A proline set within a helix is the landmark of this binding site, on an AraC family transcriptional regulator from Enterobacterales. The binder is a 70-residue minibinder with four helices.

Target sequence: MKIYNNELLGIFSLQEVLSIASNIEISNAMLILPIIFHKKSLDYLAHKRTNTLSFQDLLLTKPEIIVSINKRFYNFLPSSVNCVSLCLENGIAELQHGKLAFKKKLILDNAIPFIGKRAVKIQAASINVARLLLEEPHNIYDICGVRL

Starting binder sequence: MDLEEFKRVKKLLYRAKRMKGGSEELTFEDLVELVKTLTPEERKLFKKFLKALGMEELWEEMVEEVKKQE

Folding the sequences together gives this model.
């Protein structure tokens, strides 16, 4: 429908990705919302047969996901920081030496119908997003064109 | 950075959105405008945030752009 930047969807996105990755660099966490709240990225990464290994692989196979991520990084930066803060406050995650570490799920699967159909896609995409974001930040940011 | 610092960075970033009028996409130029409004304490915090993201060069570019506009 309309809004990809809902706080509940943002927190759910962070939760689902972190629950698979266990921990990620905090800089990489700033990319969760830019990726998930982009329709083409979400649709591709949620597809059952998608087996994304790296951002370099994405650049070669689906460059349209990558080319606008720098703009989306800035657009989502306030929301990303807000949602990280909420995950920390609610015990979904904790900070460990520059990493965001998963602690527990707050939003359980039985809540998904009340969140909406995008939550189903977000959950389906989460393994591919987690895999992408376990890479070193400087490699990701170089490929994505976000200035370091 | 700890949770309290993250919450303070959140407030700064939302200030930048309010300065722009709320509905338009946030850009590098909007962050340059934000930097112009920061107290010395807020500058240290925002630099610390960008450094935590590995973006020290971006911070330097913002500061240089502020100086060019003075």
């Amino acid at each position: 429908m309309k809004i990809y930047n809902n706080e509940l969807l943002g927190i759910f996105s962070l939760q689902e990705v972190l629950s698979i990755a266990s921990n990620i660099e905090i800089s990489n966490a700033m990319l969760i919302l830019p990726i998930i709240f982009h329709k083409k990225s979400l649709d591709y990464l949620a597809h059952k047969r998608t087996n994304t290994l790296s951002f370099q692989d994405l650049l070669l196979t689906k460059p349209e996901i990558i080319v606008s991520i720098n703009k989306r990084f800035y657009n989502f930066l306030p929301s990303s920081v807000n949602c990280v803060s909420l995950c920390l406050e609610n015990g979904i995650a904790e900070l460990q030496h520059g990493k965001l570490a998963f602690k527990k799920k707050l939003i359980l699967d039985n809540a998904i119908p009340f969140i909406g159909k995008r939550a189903v896609k977000i959950q389906a995409a989460s393994i591919n997003v987690a895999r992408l974001l376990l890479e070193e930040p400087h490699n990701i940011y170089d490929i994505c064109g976000v200035r370091l | 950075m700890d949770l309290e610092e993250f919450k303070r960075v959140k407030k700064l970033l939302y200030r930048a959105k309010r300065m722009k009028g709320g509905s338009e996409e946030l850009t590098f130029e909007d962050l340059v405008e934000l930097v112009k409004t920061l107290t010395p304490e807020e500058r240290k915090l925002f630099k610390k945030f960008l450094k935590a993201l590995g973006m020290e060069e971006l911070w330097e570019e913002m500061v240089e752009e502020v100086k060019k506009q003075e």

That proline is target P78, flanked by Y74, N75, L77, V81 and N82. Every structure and change in binding here comes from computation, not experiment. Each variant mutates the best design so far, initially the starting binder, and is compared with it.

## Variant 1

Problem: What does Y to V at position 14 do to the binder's predicted affinity?

Solution: Lowers it sharply. Binder Y14, in the first helix, lies against target P78 and N82, while valine makes no lasting contact. It is probably too short to replace the aromatic ring. Tyrosine stays.

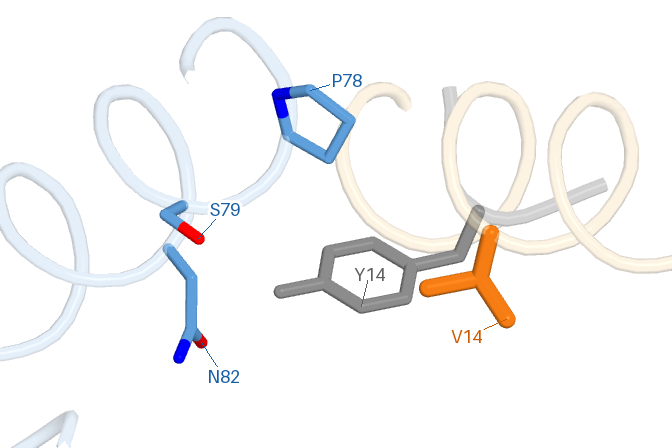
Y to V at position 14 near target P78, S79 and N82, with the old side chain gray, the new one orange and target residues blue. Throughout, dashed lines are the polar contacts of just the one model drawn; the text counts only contacts that most of the models share.

## Variant 2

Problem: Say we engineer E to P at position 25. Is the prediction a gain, a loss or no real change?

Solution: A large loss. Binder E25, in a loop, forms a salt bridge with target K71 and touches N75. Proline keeps only the N75 contact. It also restricts the backbone, so the missing charge need not be the cause. Glutamate stays.

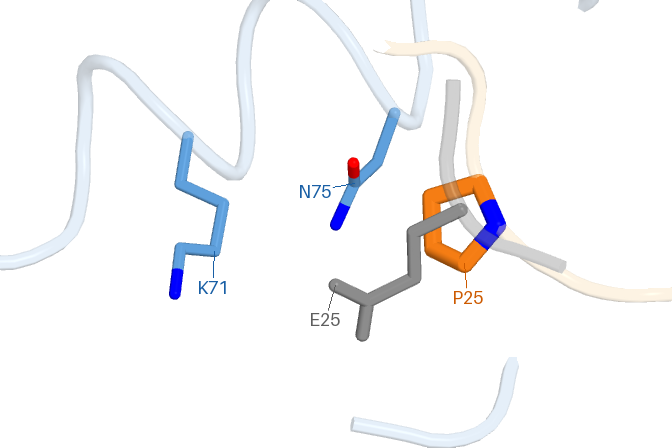
E to P at position 25, with target K71 and N75.

## Variant 3

Problem: How would you characterise the predicted outcome of Y to L at position 14 with E to F at position 57?

Solution: Impaired binding. Leucine loses the tyrosine's contacts with target P78 and N82. In the fourth helix, binder E57 rests against target L148, whereas phenylalanine only grazes V146 and R147. Binder E61 also loses its salt bridge to target R147. Either mutation could be responsible, and neither is kept.

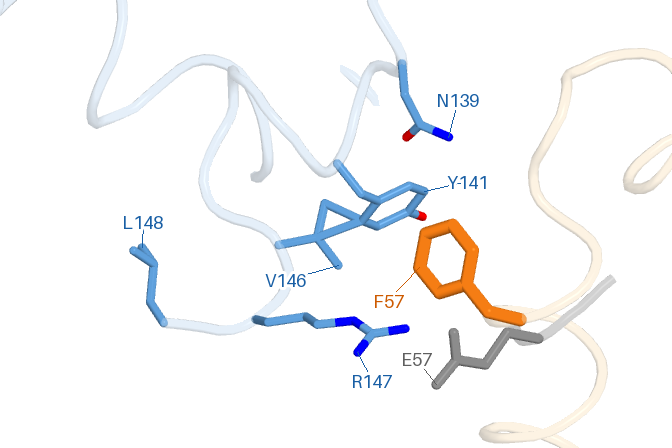
E to F at position 57, with target V146, R147 and L148.

## Variant 4

Problem: What does K to R at position 10 do to predicted affinity?

Solution: Lowers it. Binder K10, in the first helix, touches and hydrogen-bonds to target N82. Arginine does both and also reaches V81, so the contacts do not explain the decline. Lysine stays.

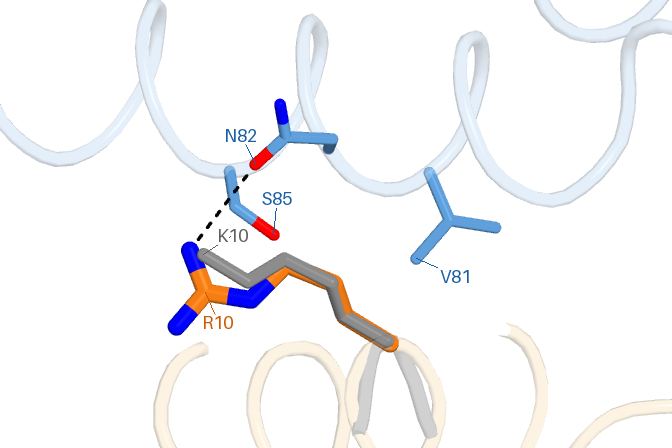
K to R at position 10, with target V81, N82 and S85.

## Variant 5

Problem: Suppose we introduce L to R at position 3. Does modelled binding gain, lose or hold?

Solution: It loses. Binder L3, early in the first helix, nestles against target S85, L88 and E89. Arginine gives up S85 and forms no salt bridge with E89. A compact hydrophobic side chain seems to suit the spot beside target L88 better, and leucine stays.

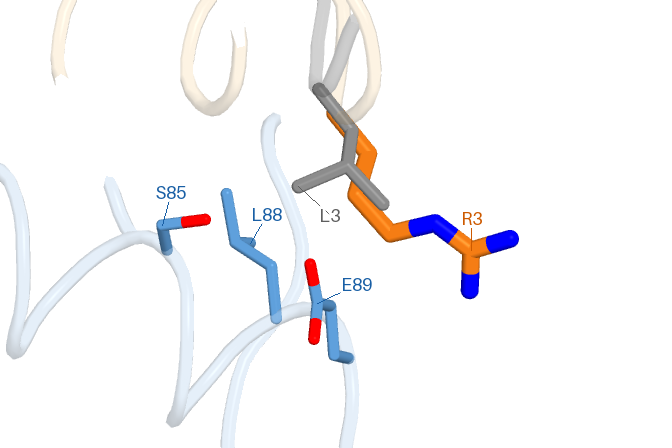
L to R at position 3, with target S85, L88 and E89.

## Variant 6

Problem: What binding outcome is predicted for L to W at position 53?

Solution: Severely impaired binding. Binder L53, in the third helix, fits against target I26, S27 and M30. With tryptophan, the binder cannot be placed reliably on the target. The large ring may not fit the space, and leucine is retained.

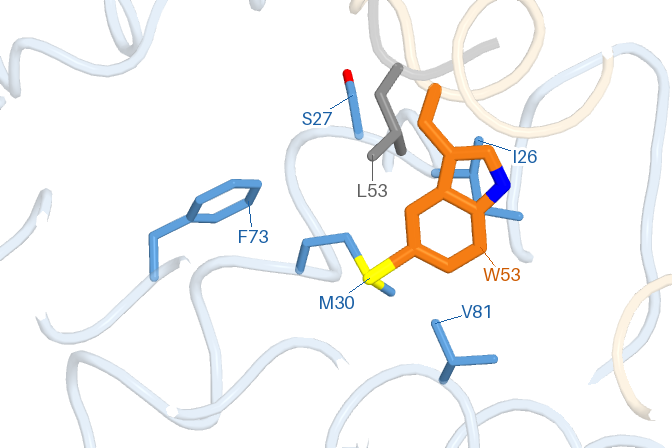
L to W at position 53, with target I26, S27 and M30.

## Variant 7

Problem: What does E to G at position 25 do to predicted affinity?

Solution: Nothing meaningful; it holds steady. Glycine loses the salt bridge to target K71 and only brushes N75, while binder L3 slips off target S85. The bridge therefore looks dispensable, and the earlier proline result more likely reflects backbone constraint. The mutation is not adopted.

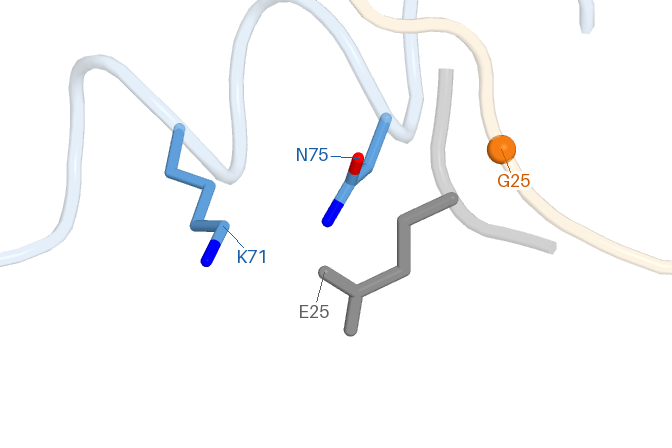
E to G at position 25, with target K71 and N75.

## Variant 8

Problem: Say we combine F to P at position 6 with G to A at position 54. Is a gain, a loss or no real change expected?

Solution: A large loss. Binder F6 contacts target I26 and V84, and binder G54, in a loop, skims target L148. The variant has no dependable bound arrangement. Proline may disrupt the first helix, or alanine may strain a turn that needs glycine. The pair cannot separate these explanations, and both mutations are dropped.

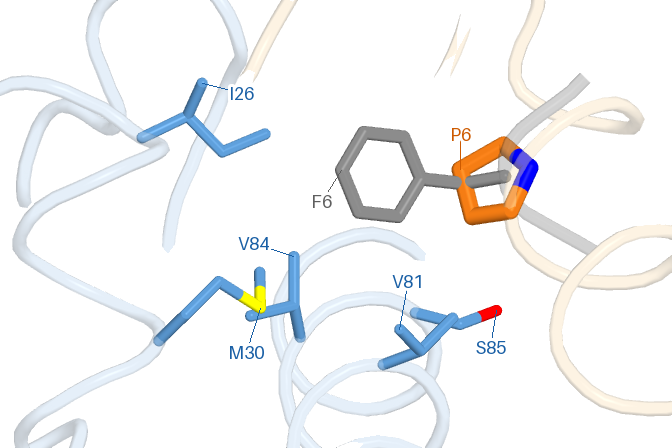
F to P at position 6, with target I26, M30 and V84.

## Variant 9

Problem: How would you characterise the predicted effect of L to V at position 58?

Solution: Greatly improved binding. Binder L58, in the fourth helix, leans on target Y74; valine contacts R147 instead. Binder M55 also loses touch with target Y141. The smaller side chain may let this helix settle better against the target's terminal loop, though the contacts alone do not account for so large a gain. This becomes the best design so far.

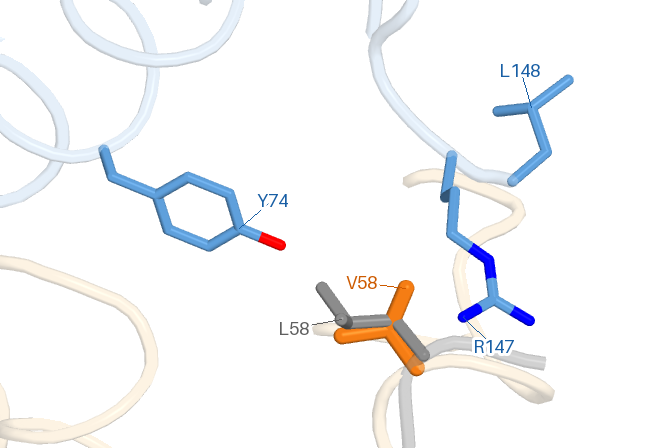
L to V at position 58, with target Y74, R147 and L148.

## Variant 10

Problem: What do L to R at position 26 and L to F at position 31 together do to predicted affinity?

Solution: Lower it sharply. Binder L26, in a loop, touches target P78 and hydrogen-bonds through its backbone to N75. Arginine keeps both and adds further contact with N75, including a hydrogen bond. In the second helix, either residue at position 31 meets target Y74. Binder K17 loses target P78, but the contacts offer little explanation for such a drop. Both leucines stay.

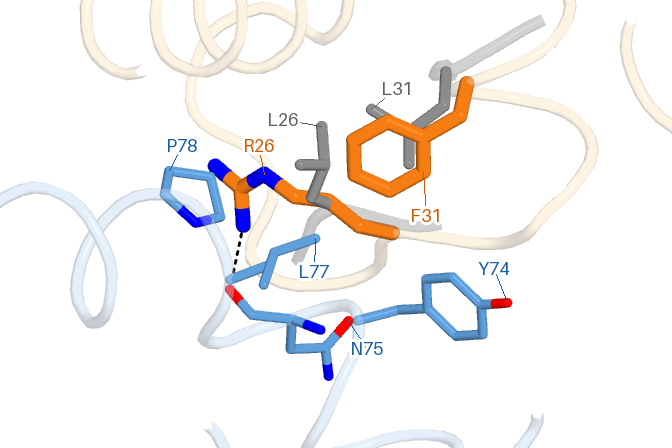
L to R at position 26 and L to F at position 31, with target Y74, N75 and P78.

## Variant 11

Problem: Suppose we engineer F to E at position 49. Does modelled binding gain, lose or hold?

Solution: It loses heavily. Binder F49, in the third helix, covers target L77 and V81, but glutamate holds neither. Binder L53 also leaves target I26 and S27, and new contacts from binder V9, M55 and V58 do not compensate. A charge is probably costly against this hydrophobic patch. Phenylalanine stays.

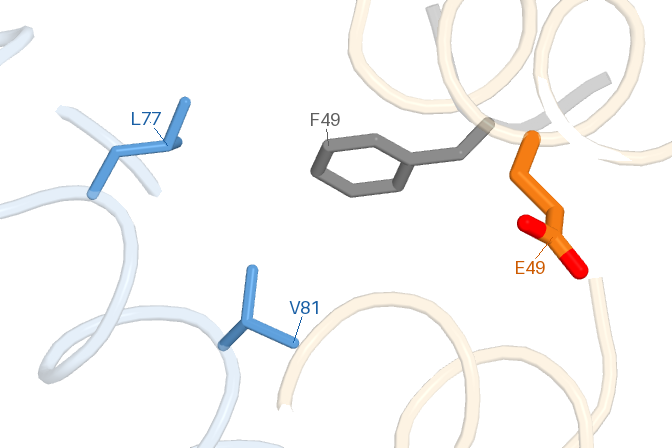
F to E at position 49, with target L77 and V81.

## Variant 12

Problem: What outcome is predicted for F to L at position 28 with F to D at position 49?

Solution: Severely impaired binding. In the second helix, leucine at position 28 meets target Y74 more fully than phenylalanine does. Aspartate, however, abandons target L77 and V81. Binder L53 loses target S27 and M30, and binder V58 loses target R147. The glutamate result makes aspartate the likelier cause, though it is not isolated here. Neither mutation is kept.

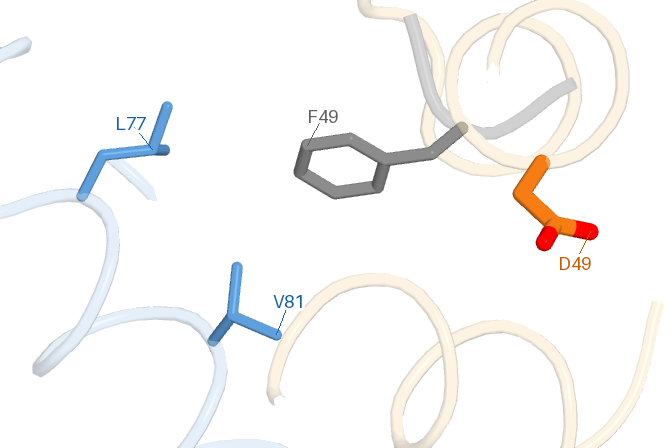
F to D at position 49, with target L77 and V81.

## Variant 13

Problem: What does E to Y at position 61 do to predicted affinity?

Solution: Raises it. Binder E61, in the fourth helix, forms a salt bridge with target R147, while tyrosine has no persistent target contact in this variant. Elsewhere, binder F28 settles against target Y74 and binder M55 regains target Y141, so the benefit may be indirect. This is now the best design so far.

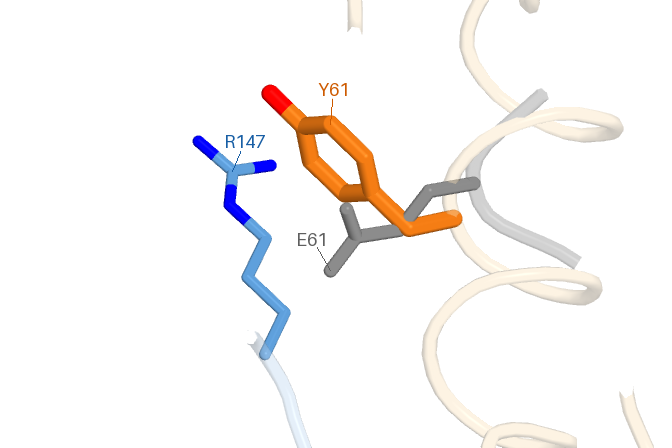
E to Y at position 61, with target R147.

## Variant 14

Problem: Say we introduce E to Q at position 33. Is the prediction a gain, a loss or no real change?

Solution: No real change. Neither side chain at this second-helix position engages the target, which probably explains why removing the charge matters so little. Glutamate stays.

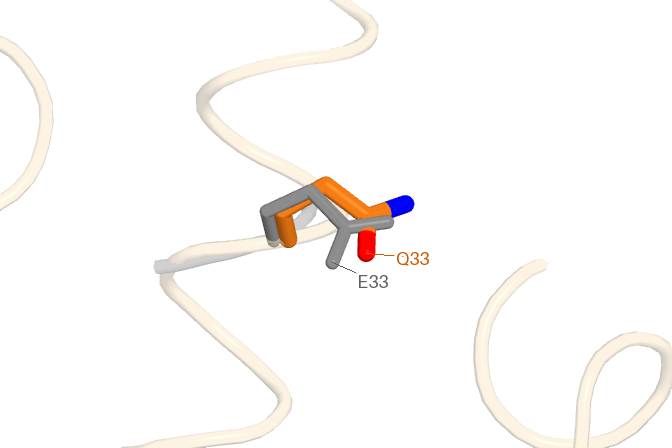
E to Q at position 33, with no target residue near enough to show.

## Variant 15

Problem: How would you characterise the predicted outcome of E to A at position 25?

Solution: Impaired binding. By now binder E25 touches target N75 without bridging to K71. Alanine keeps that contact, but binder L26 loses its backbone hydrogen bond to target N75. Since glycine was tolerated in an earlier design, loop shape may matter more than charge. The mutation is dropped.

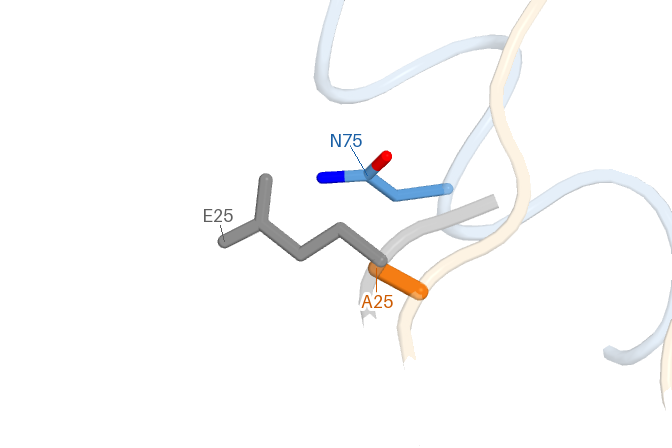
E to A at position 25, with target N75.

## Variant 16

Problem: What do F to L at position 6 and E to K at position 24 together do to predicted affinity?

Solution: Raise it. Binder F6 here touches target I26, V81 and V84; leucine keeps only I26. In the loop, binder E24 has no regular partner, while lysine lightly brushes target N75. Binder F28 gains target L148, and binder K10 loses its hydrogen bond to target N82. These contacts do not clearly explain the gain, and neither mutation can be credited alone. Both enter the best design so far.

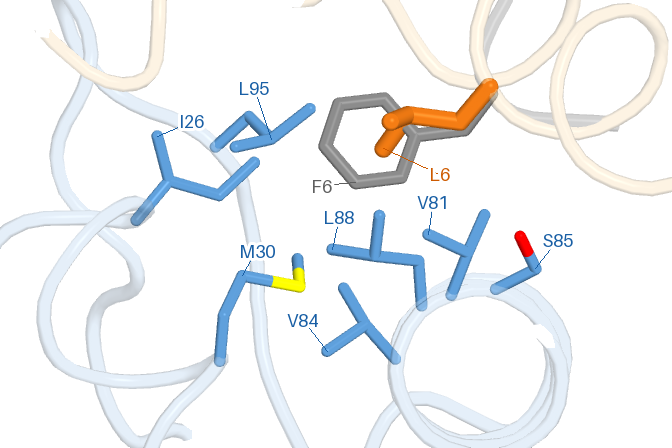
F to L at position 6, with target I26, V81 and V84.

## Variant 17

Problem: Suppose we pair D to T at position 2 with K to E at position 68. Does modelled binding gain, lose or hold?

Solution: It holds. Near the binder's start, aspartate and threonine each just graze target L95. Late in the fourth helix, neither lysine nor glutamate keeps contact with the target. Both positions appear peripheral, and neither mutation is adopted.

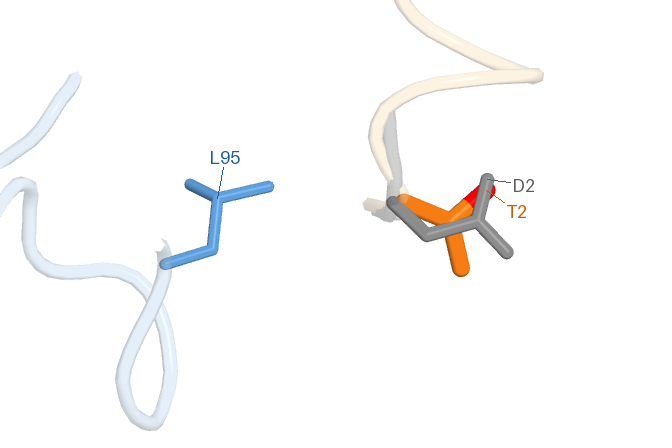
D to T at position 2, with target L95.

## Variant 18

Problem: What outcome is predicted for L to M at position 13 with K to E at position 17?

Solution: Severely impaired binding. In the first helix, binder L13 spans target L77, P78 and V81, but methionine misses V81. Either residue at position 17 touches target P78. Binder E25 and L26 lose their hold on target N75, and binder M55 leaves target Y74, although binder K10 recovers its hydrogen bond. Altered packing or charge reversal could be displacing the loop. Both mutations are dropped.

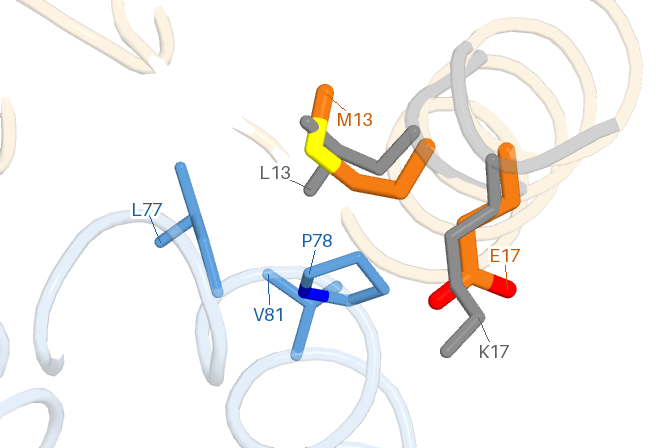
L to M at position 13 and K to E at position 17, with target L77, P78 and V81.

## Variant 19

Problem: What does F to H at position 49 do to predicted affinity?

Solution: Lowers it. Histidine only skims target L77 and V81, which phenylalanine covers. The predicted penalty is milder than with the acidic residues in an earlier design, suggesting that a smaller, polar ring is a partial substitute. Phenylalanine stays.

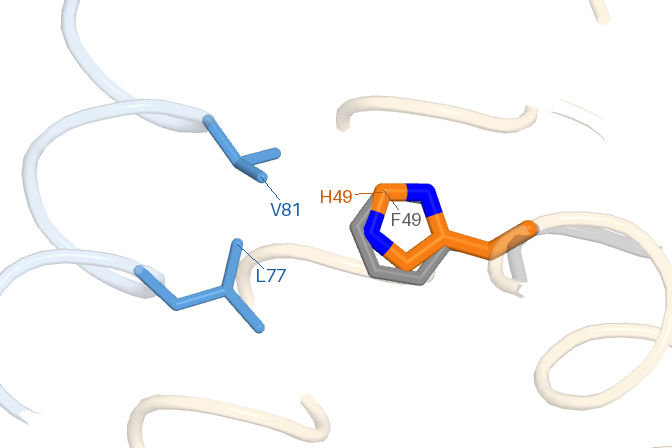
F to H at position 49, with target L77 and V81.

## What this target wants

The best design overall is variant 16, carrying F to L at position 6, E to K at position 24, L to V at position 58 and E to Y at position 61. It is predicted to bind far better than the starting binder, with a confidently modelled interface.

Final binder sequence: MDLEELKRVKKLLYRAKRMKGGSKELTFEDLVELVKTLTPEERKLFKKFLKALGMEEVWEYMVEEVKKQE

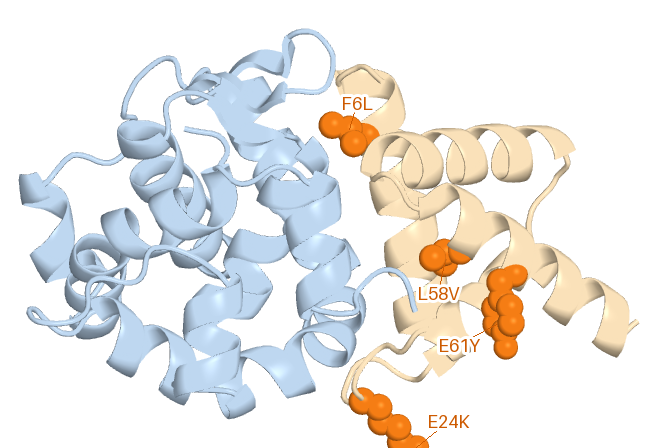
The final complex, with the target pale blue, the binder pale orange and side chains that differ from the start as orange spheres.

The predictions favor a hydrophobic centre, with binder L13 and F49 over target L77 and V81, and the ring of binder Y14 across target P78 and N82. They prefer leucine at binder position 53, against target I26, S27 and M30, and at position 3, beside target L88. At position 10, next to target N82, lysine is preferred to arginine.

Around that centre, the final model has binder L26 hydrogen-bonding through its backbone to target N75, and binder F28, L31 and M55 gathered around target Y74. At the target's terminal loop, the predictions favor a small valine at binder position 58, against R147 and L148, and tyrosine at position 61, which touches L148 in the final model. Binder L6 and K24 are supported only as a pair.

The predictions argue against charged or polar residues at binder position 49, valine at 14, tryptophan at 53, arginine at 3, and proline or alanine at 25. They favor preserving hydrophobic fit and loop shape over keeping every salt bridge.